# Minibinder variants against a cyclic nucleotide-binding domain protein

The target was a cyclic nucleotide-binding domain-containing protein from Verrucomicrobiota.

Target sequence: MSSLSSPKLPAQGILEPLGDEDRDILSGYGEFLPVQPGQHLIEEGQQQNSLFFVVSGKFHATAMRGGHKVLLGSIQKGETIGEINLLDPNVASASVTAVEFSQVWRIDGATLESYINEYPRAAAWLLIGVGRTISHRLRAVNEKIAAFYSA

Starting binder: QSPLLEGKSWIIVSISKDSVTLFFEETGEEKTFSANGDGSSEDKEVFEAIAKEENFMYLKWLLFLFANQ

Computed backbone of the complex, before any changes:
């Protein structure tokens, strides 16, 4: 049904705090990209200053550790890629590869800065969404560490 | 190297007490290789080859921390 229409940013993940109009404006600052199975969106060790939102599909985050390629996580519809590098720029710590045909929305750091300058109230809510995502991940790791010491 | 892994592109998905789960990138197949129970002797050899590596405990700890990423 929607495969013939322009993709839109849904009210999911980091975008959940934004109103409909704010999301539509934000979407115009970035670009929607199709990603083929097996295609690398990010390669470990390369400079990475873009934020991606997964509109559809699934990705694997992998890294070379201890002489092996290991799966660090899966990223699905409604989730983001690169939000930590957005806030704290560095080279990519993992490769991100499409597992199936996917679509993402991408914005680079310089363009996001323009959005923040032009729409600071909406940008504040976007950044709250990013902070909530990072907070949930941190709490999940802390819970695993606590469970390990209780076992 | 085990014939079950030879010439294949794979990633380590998880490590448990007596098993390792691999994802084969070209087929999309996920398979668990176990040292115990009903597994074949070839499956046990795959697990043991990985388990004897110097970095095995580091990989086990790493995957434990990031299982929900």
């Amino acid at each position: 049904m929607s495969s013939l229409s322009s993709p839109k940013l849904p009210a999911q993940g980091i975008l959940e705090p934004l109103g409909d109009e704010d999301r539509d404006i934000l979407s115009g600052y970035g670009e929607f990209l199709p990603v083929q199975p097996g295609q690398h969106l990010i390669e470990e060790g390369q400079q990475q200053n873009s934020l991606f939102f997964v509109v559809s599909g699934k990705f694997h985050a992998t890294a070379m550790r201890g002489g092996h390629k290991v799966l660090l996580g899966s990223i699905q519809k409604g989730e983001t890629i690169g939000e930590i590098n957005l806030l704290d720029p560095n080279v990519a710590s993992a490769s991100v590869t499409a597992v199936e045909f996917s679509q993402v929305w991408r914005i680079d750091g310089a363009t996001l800065e323009s959005y923040i300058n032009e729409y600071p109230r909406a940008a504040a809510w976007l950044l709250i969404g990013v902070g909530r995502t990072i907070s949930h991940r941190l709490r999940a790791v802390n819970e695993k560490i606590a469970a390990f010491y209780s076992a | 190297q085990s014939p079950l892994l030879e010439g294949k592109s794979w990633i380590i998905v998880s490590i448990s007490k007596d098993s390792v789960t691999l994802f084969f990138e070209e087929t999309g197949e996920e398979k668990t290789f176990s040292a115990n129970g009903d597994g074949s002797s070839e499956d046990k050899e795959v697990f043991e080859a990985i388990a004897k590596e110097e970095n095995f405990m580091y990989l086990k700890w790493l995957l434990f921390l990031f299982a929900n990423q």

Every structure and effect described here came from computer predictions of the interface, not from measurement.

## N55Y

The binder's loop residue N55 rested against target G66. Tyrosine here brought a large predicted loss, and the variant could not be placed reliably on the target. A bulky ring may not fit so close to the target's backbone.

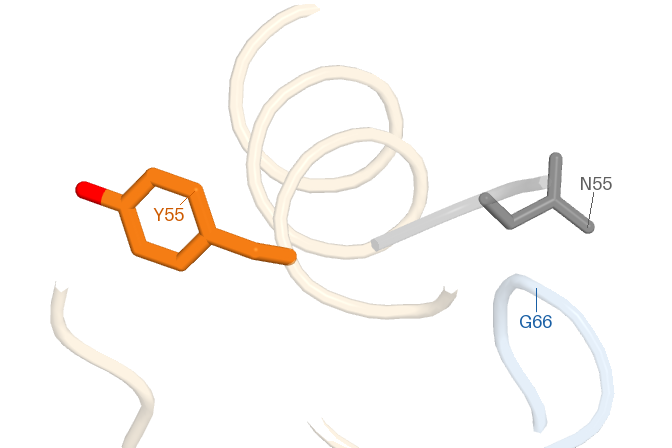
N55Y overlaid on the earlier pose near G66, with the old side chain gray, the new one orange and the target blue. Here and below, any dashes link polar atoms that lie close in one sampled model; the text goes by what most predictions agree on, which may be fewer bonds.

## Y58N and A67V

Y58, in the binder's second helix, lay against target R65 and G66, while loop residue A67 grazed target K144. The pair was predicted to be deleterious. No dependable binding mode emerged; losing the ring's packing is a plausible cause, but neither substitution was tried alone.

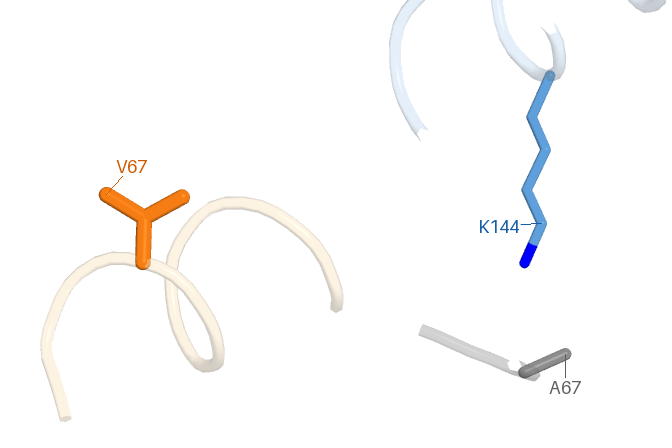
A67V overlaid on the earlier pose beside target K144.

## E53G and L62G

The binder's loop residue E53 touched and hydrogen-bonded to target H68, and its helical L62 met target R65 and L72. With glycine at both, the variant was predicted to bind worse, and its position was uncertain. Stripping away both side chains probably cost contacts and may have loosened the helix.

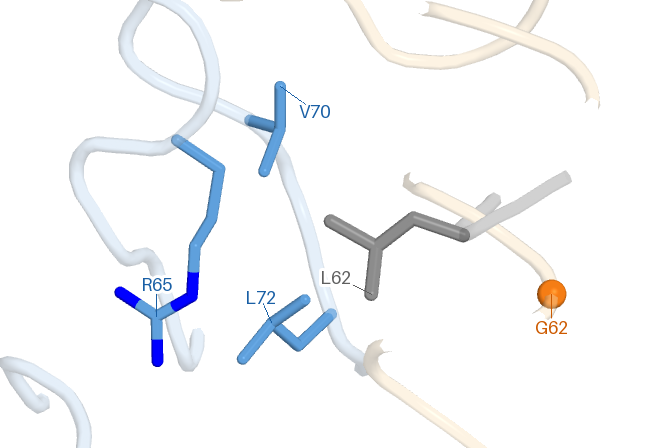
L62G overlaid on the earlier pose near target R65, V70 and L72.

## I11Y

On the binder's first strand, I11 sat against target T62, K69 and L71. Tyrosine gave a large predicted gain, and this variant became the working design.

Y11 kept those contacts and also reached target H60, both packing against it and forming a hydrogen bond. Binder F23 gained contact with target V99. Tyrosine seems to suit this patch because its ring covers the strand surface while its hydroxyl finds a polar partner.

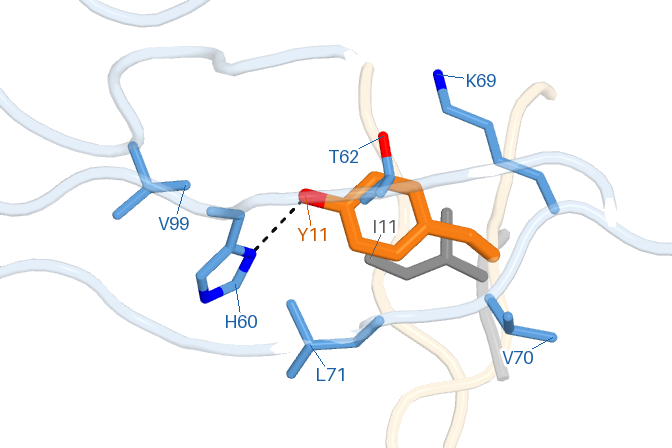
I11Y among target H60, T62, K69 and L71.

## L59P and L62A

In the binder's second helix, L59 touched target H68, and L62 touched target R65 and L72. Replacing both was predicted to be strongly deleterious, leaving no trustworthy model of the complex. Proline tends to disrupt helices and alanine has little reach, so either could be responsible.

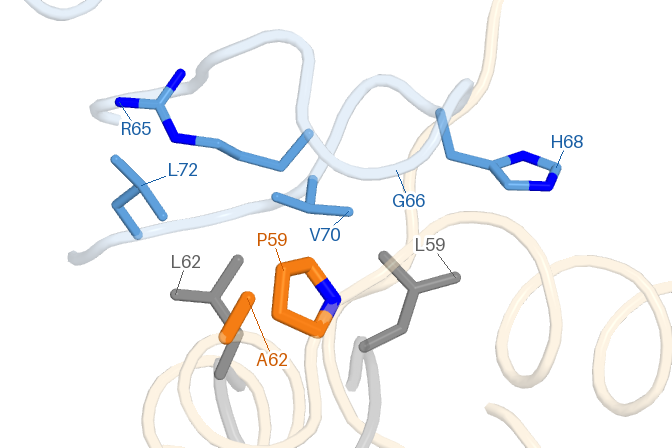
L59P and L62A overlaid on the earlier pose near target R65, H68 and L72.

## Y11E

Binder Y11 hydrogen-bonded to target H60 and lay across T62, K69 and L71. The glutamate variant was predicted to bind far worse and found no clear docking position. Despite the nearby target lysine, a negative charge apparently could not make up for the ring.

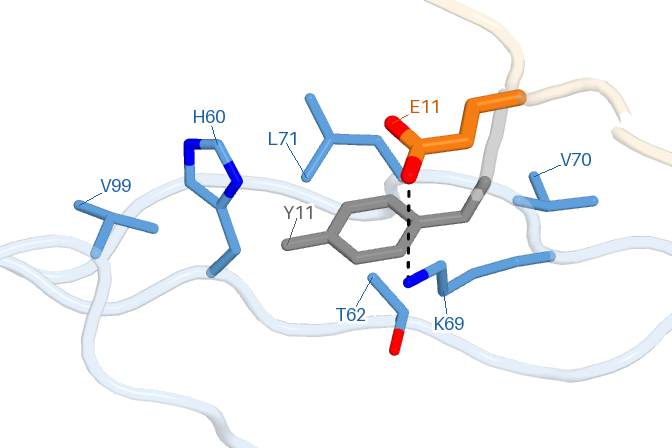
Y11E beside target H60, T62, K69 and L71.

## Y11I and L63F

This variant returned Y11, the partner of target H60, to isoleucine and enlarged the binder's helical L63, which only brushed target V70 and L71. A large predicted loss followed, with no reliable placement. The reversion presumably gave up tyrosine's advantage, and phenylalanine may have added crowding.

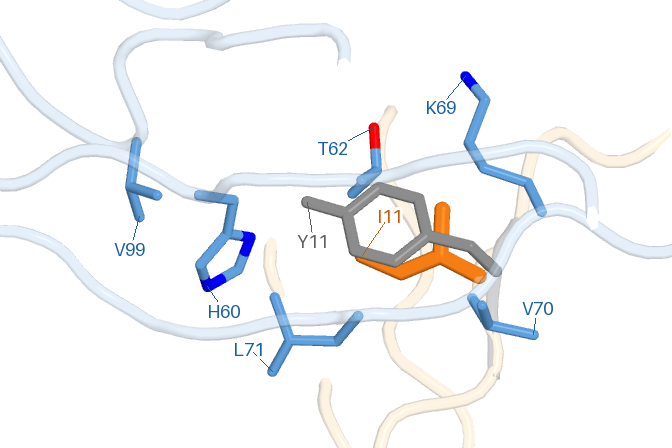
Y11I with target H60, T62, K69 and L71.

## Y11Q

Glutamine replaced the binder tyrosine that spanned target H60, T62, K69 and L71. It was predicted to be highly deleterious, and the bound arrangement was unresolved. Glutamine can form hydrogen bonds too, which suggests that this ability is insufficient without tyrosine's shape.

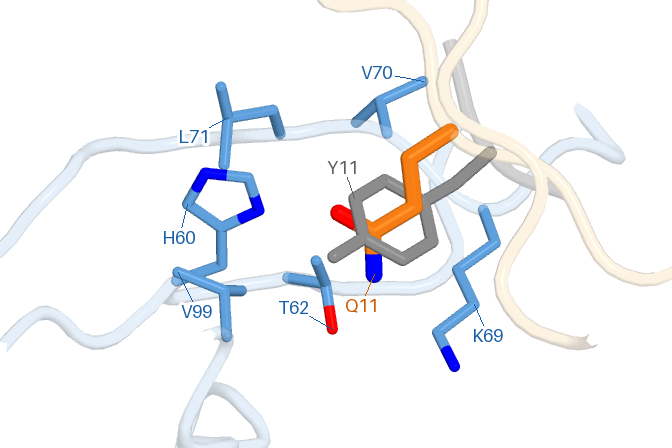
Y11Q overlaid on the earlier pose near target H60, T62, K69 and L71.

## F23S

From the binder's second strand, F23 leaned on target H60 and V99. Serine produced a large predicted loss and no credible complex. Such a small, polar side chain probably left that patch uncovered, and it may also have weakened the binder's own sheet.

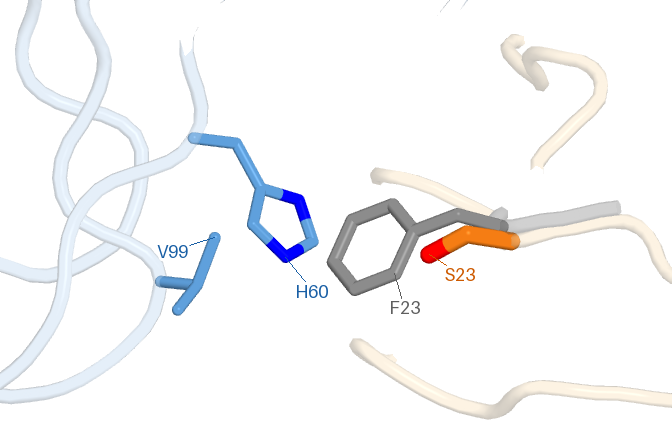
F23S overlaid on the earlier pose beside target H60 and V99.

## Y11W

Tryptophan took the place of binder Y11 against target H60, T62, K69 and L71. This variant was predicted to bind much worse and could not be positioned with confidence. An aromatic ring alone seems inadequate: tryptophan is wider and lacks the hydroxyl that could pair with H60.

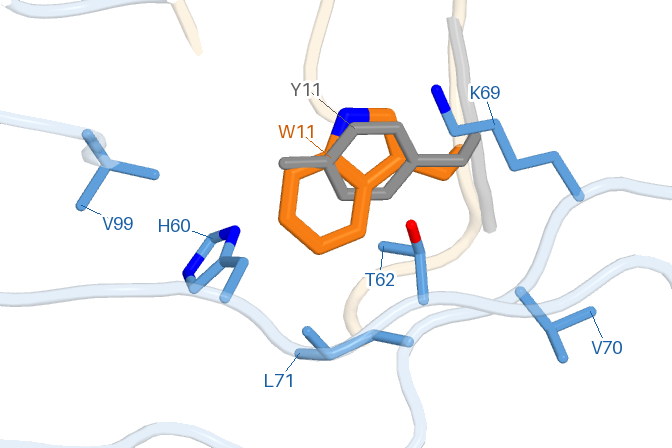
Y11W overlaid on the earlier pose among target H60, T62, K69 and L71.

## E53I and F64S

Binder E53 hydrogen-bonded to target H68, while the backbone of F64, in the binder's second helix, bonded to target K144. Together, the substitutions caused a large predicted loss.

I53 still touched H68 but lost the hydrogen bond, whereas S64 kept its backbone bond. Elsewhere, binder I12 lost contact with H68, and binder A67 lost its backbone bond to K144. The missing polar links may explain the result, though the two substitutions cannot be separated.

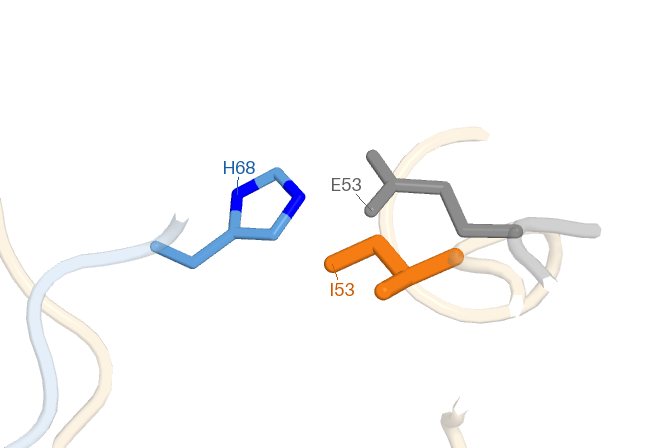
E53I next to target H68.

## E53D

The binder's E53 both packed against and hydrogen-bonded to target H68. Shortening it to aspartate was predicted to be beneficial, and D53 joined Y11 in the working design. The hydrogen bond remained while the packing disappeared. A shorter, less flexible side chain may give up less freedom to make the same bond.

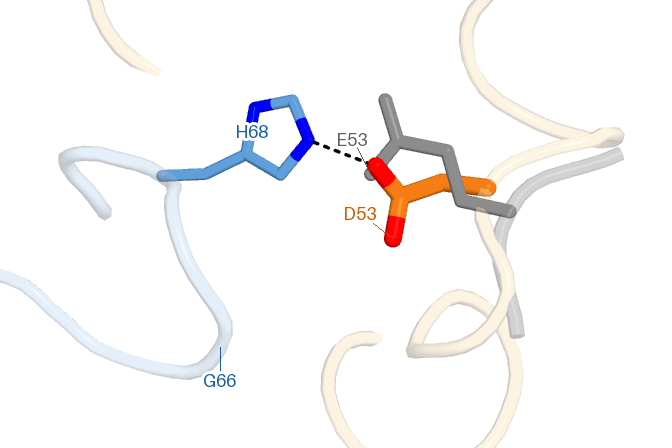
E53D near target G66 and H68.

## V13W and L59V

V13, on the binder's first strand, contacted target L71, and its helical L59 contacted target R65 and H68. The variant was predicted to bind far worse.

W13 still met L71, while V59 kept H68 and traded R65 for target V70. Binder D53 gained packing with H68, and binder F66 shifted from target L72 to V141. Binder F23 and L65 lost touch with target V99 and V141, respectively. Changes this widespread suggest a disturbed overall fit.

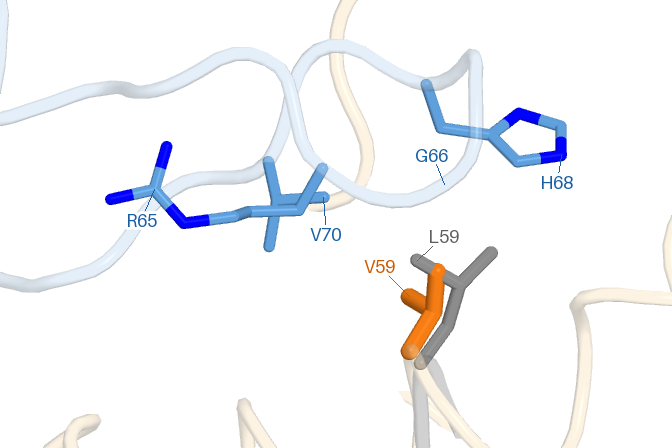
L59V among target R65, G66, H68 and V70.

## A67S

The backbone of binder loop residue A67 hydrogen-bonded to target K144. Serine was predicted to be neutral and was not carried forward. It kept that bond and added one from its side chain, which may have been worth little more than the bonds to water it replaced.

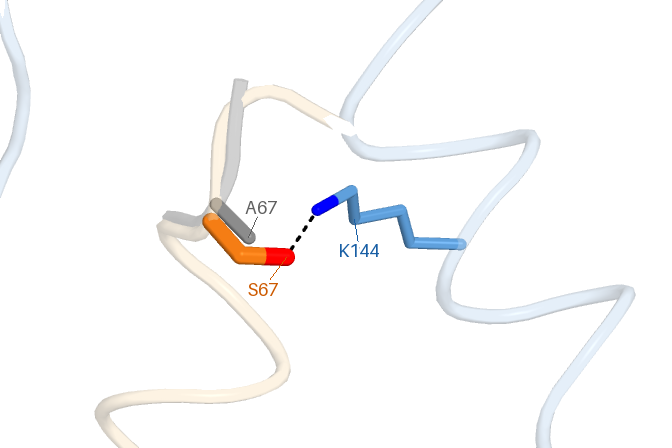
A67S beside target K144.

## E25F and D53E

In the binder's loops, E25 formed a salt bridge with target K69, and D53 hydrogen-bonded to target H68. The outcome was a large predicted loss.

F25 lay against target G38 and T97 instead, while E53 kept the bond to H68 and regained its packing. Undoing the aspartate probably explains part of the loss, but its size suggests that the new hydrophobic contacts were a poor exchange for the salt bridge.

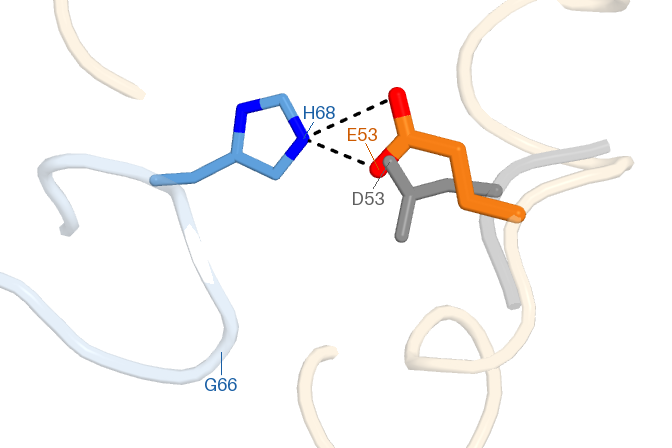
D53E near target G66 and H68.

## I12P

I12, on the binder's first strand, made backbone hydrogen bonds with target K69 and L71 and nestled against H68 and V70. Proline was predicted to be strongly deleterious.

P12 only skimmed K69 and L71. Binder D53 also lost its bond to H68, and binder N55 moved from target G66 to H68. Proline has no backbone NH to donate, so it likely broke the pairing between binder and target strands.

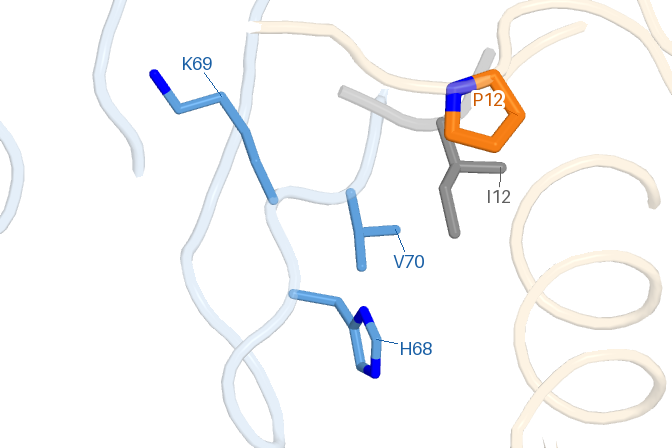
I12P alongside target H68, K69 and V70.

## L65I and F66V

At the end of the binder's second helix, L65 touched target V141 and I145, and F66 touched target L72. The variant was predicted to bind better, so both substitutions entered the working design.

I65 now met target K144 and I145, V66 retained L72, and binder F64 gained contact with target F148. The compact, branched pair may let the binder settle better against the target's helix, although neither can be credited alone.

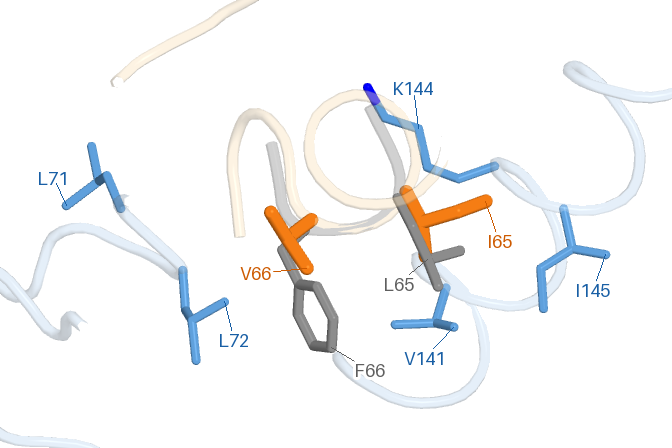
L65I and F66V with target L72, V141, K144 and I145.

## I65W

Binder I65 rested on K144 and I145 of the target's helix. Tryptophan led to a large predicted loss. W65 kept both partners and added target V141, and binder N68 gained a backbone bond to K144, but binder F64 lost its packing against K144 and F148. The bulky ring may have made its contacts at its neighbor's expense.

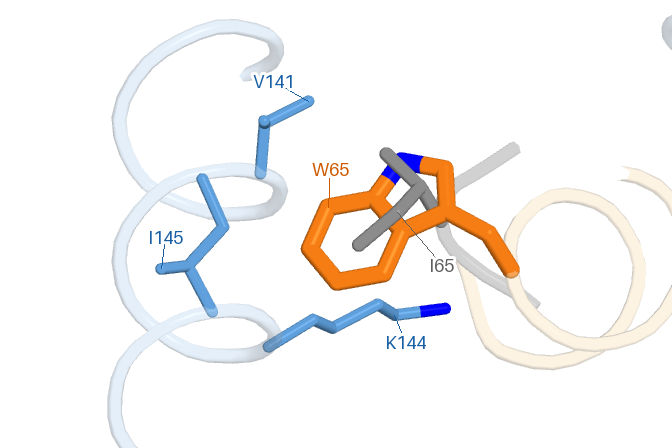
I65W against target V141, K144 and I145.

## The final design

The best design carried I11Y, E53D, L65I and F66V. It was predicted to bind far better than the start, with a confidently modelled interface.

Final binder: QSPLLEGKSWYIVSISKDSVTLFFEETGEEKTFSANGDGSSEDKEVFEAIAKDENFMYLKWLLFIVANQ

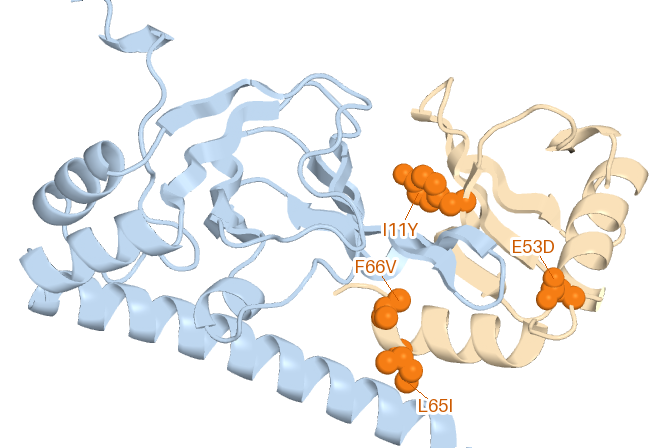
The final complex, with the target pale blue, the binder pale orange and side chains that differ from the start as orange spheres.

## What this target wants

The predictions favor a binder strand that pairs with target K69 and L71 through the backbone of I12. Next to it, they favor tyrosine at binder position 11, reaching target H60, and phenylalanine at 23, covering target H60 and V99. In the binder's loops, they favor aspartate at 53 for target H68, a small residue like N55 beside target G66, and probably an acid at 25 for target K69.

Evidence for the binder's helix came mostly from paired substitutions. It supports keeping Y58, L59 and L62 around target R65 and H68, with compact hydrophobic residues at binder positions 65 and 66. The predictions argue against proline in the pairing strand, tryptophan at 11 or 65, and trimming packing side chains down to glycine, alanine or serine.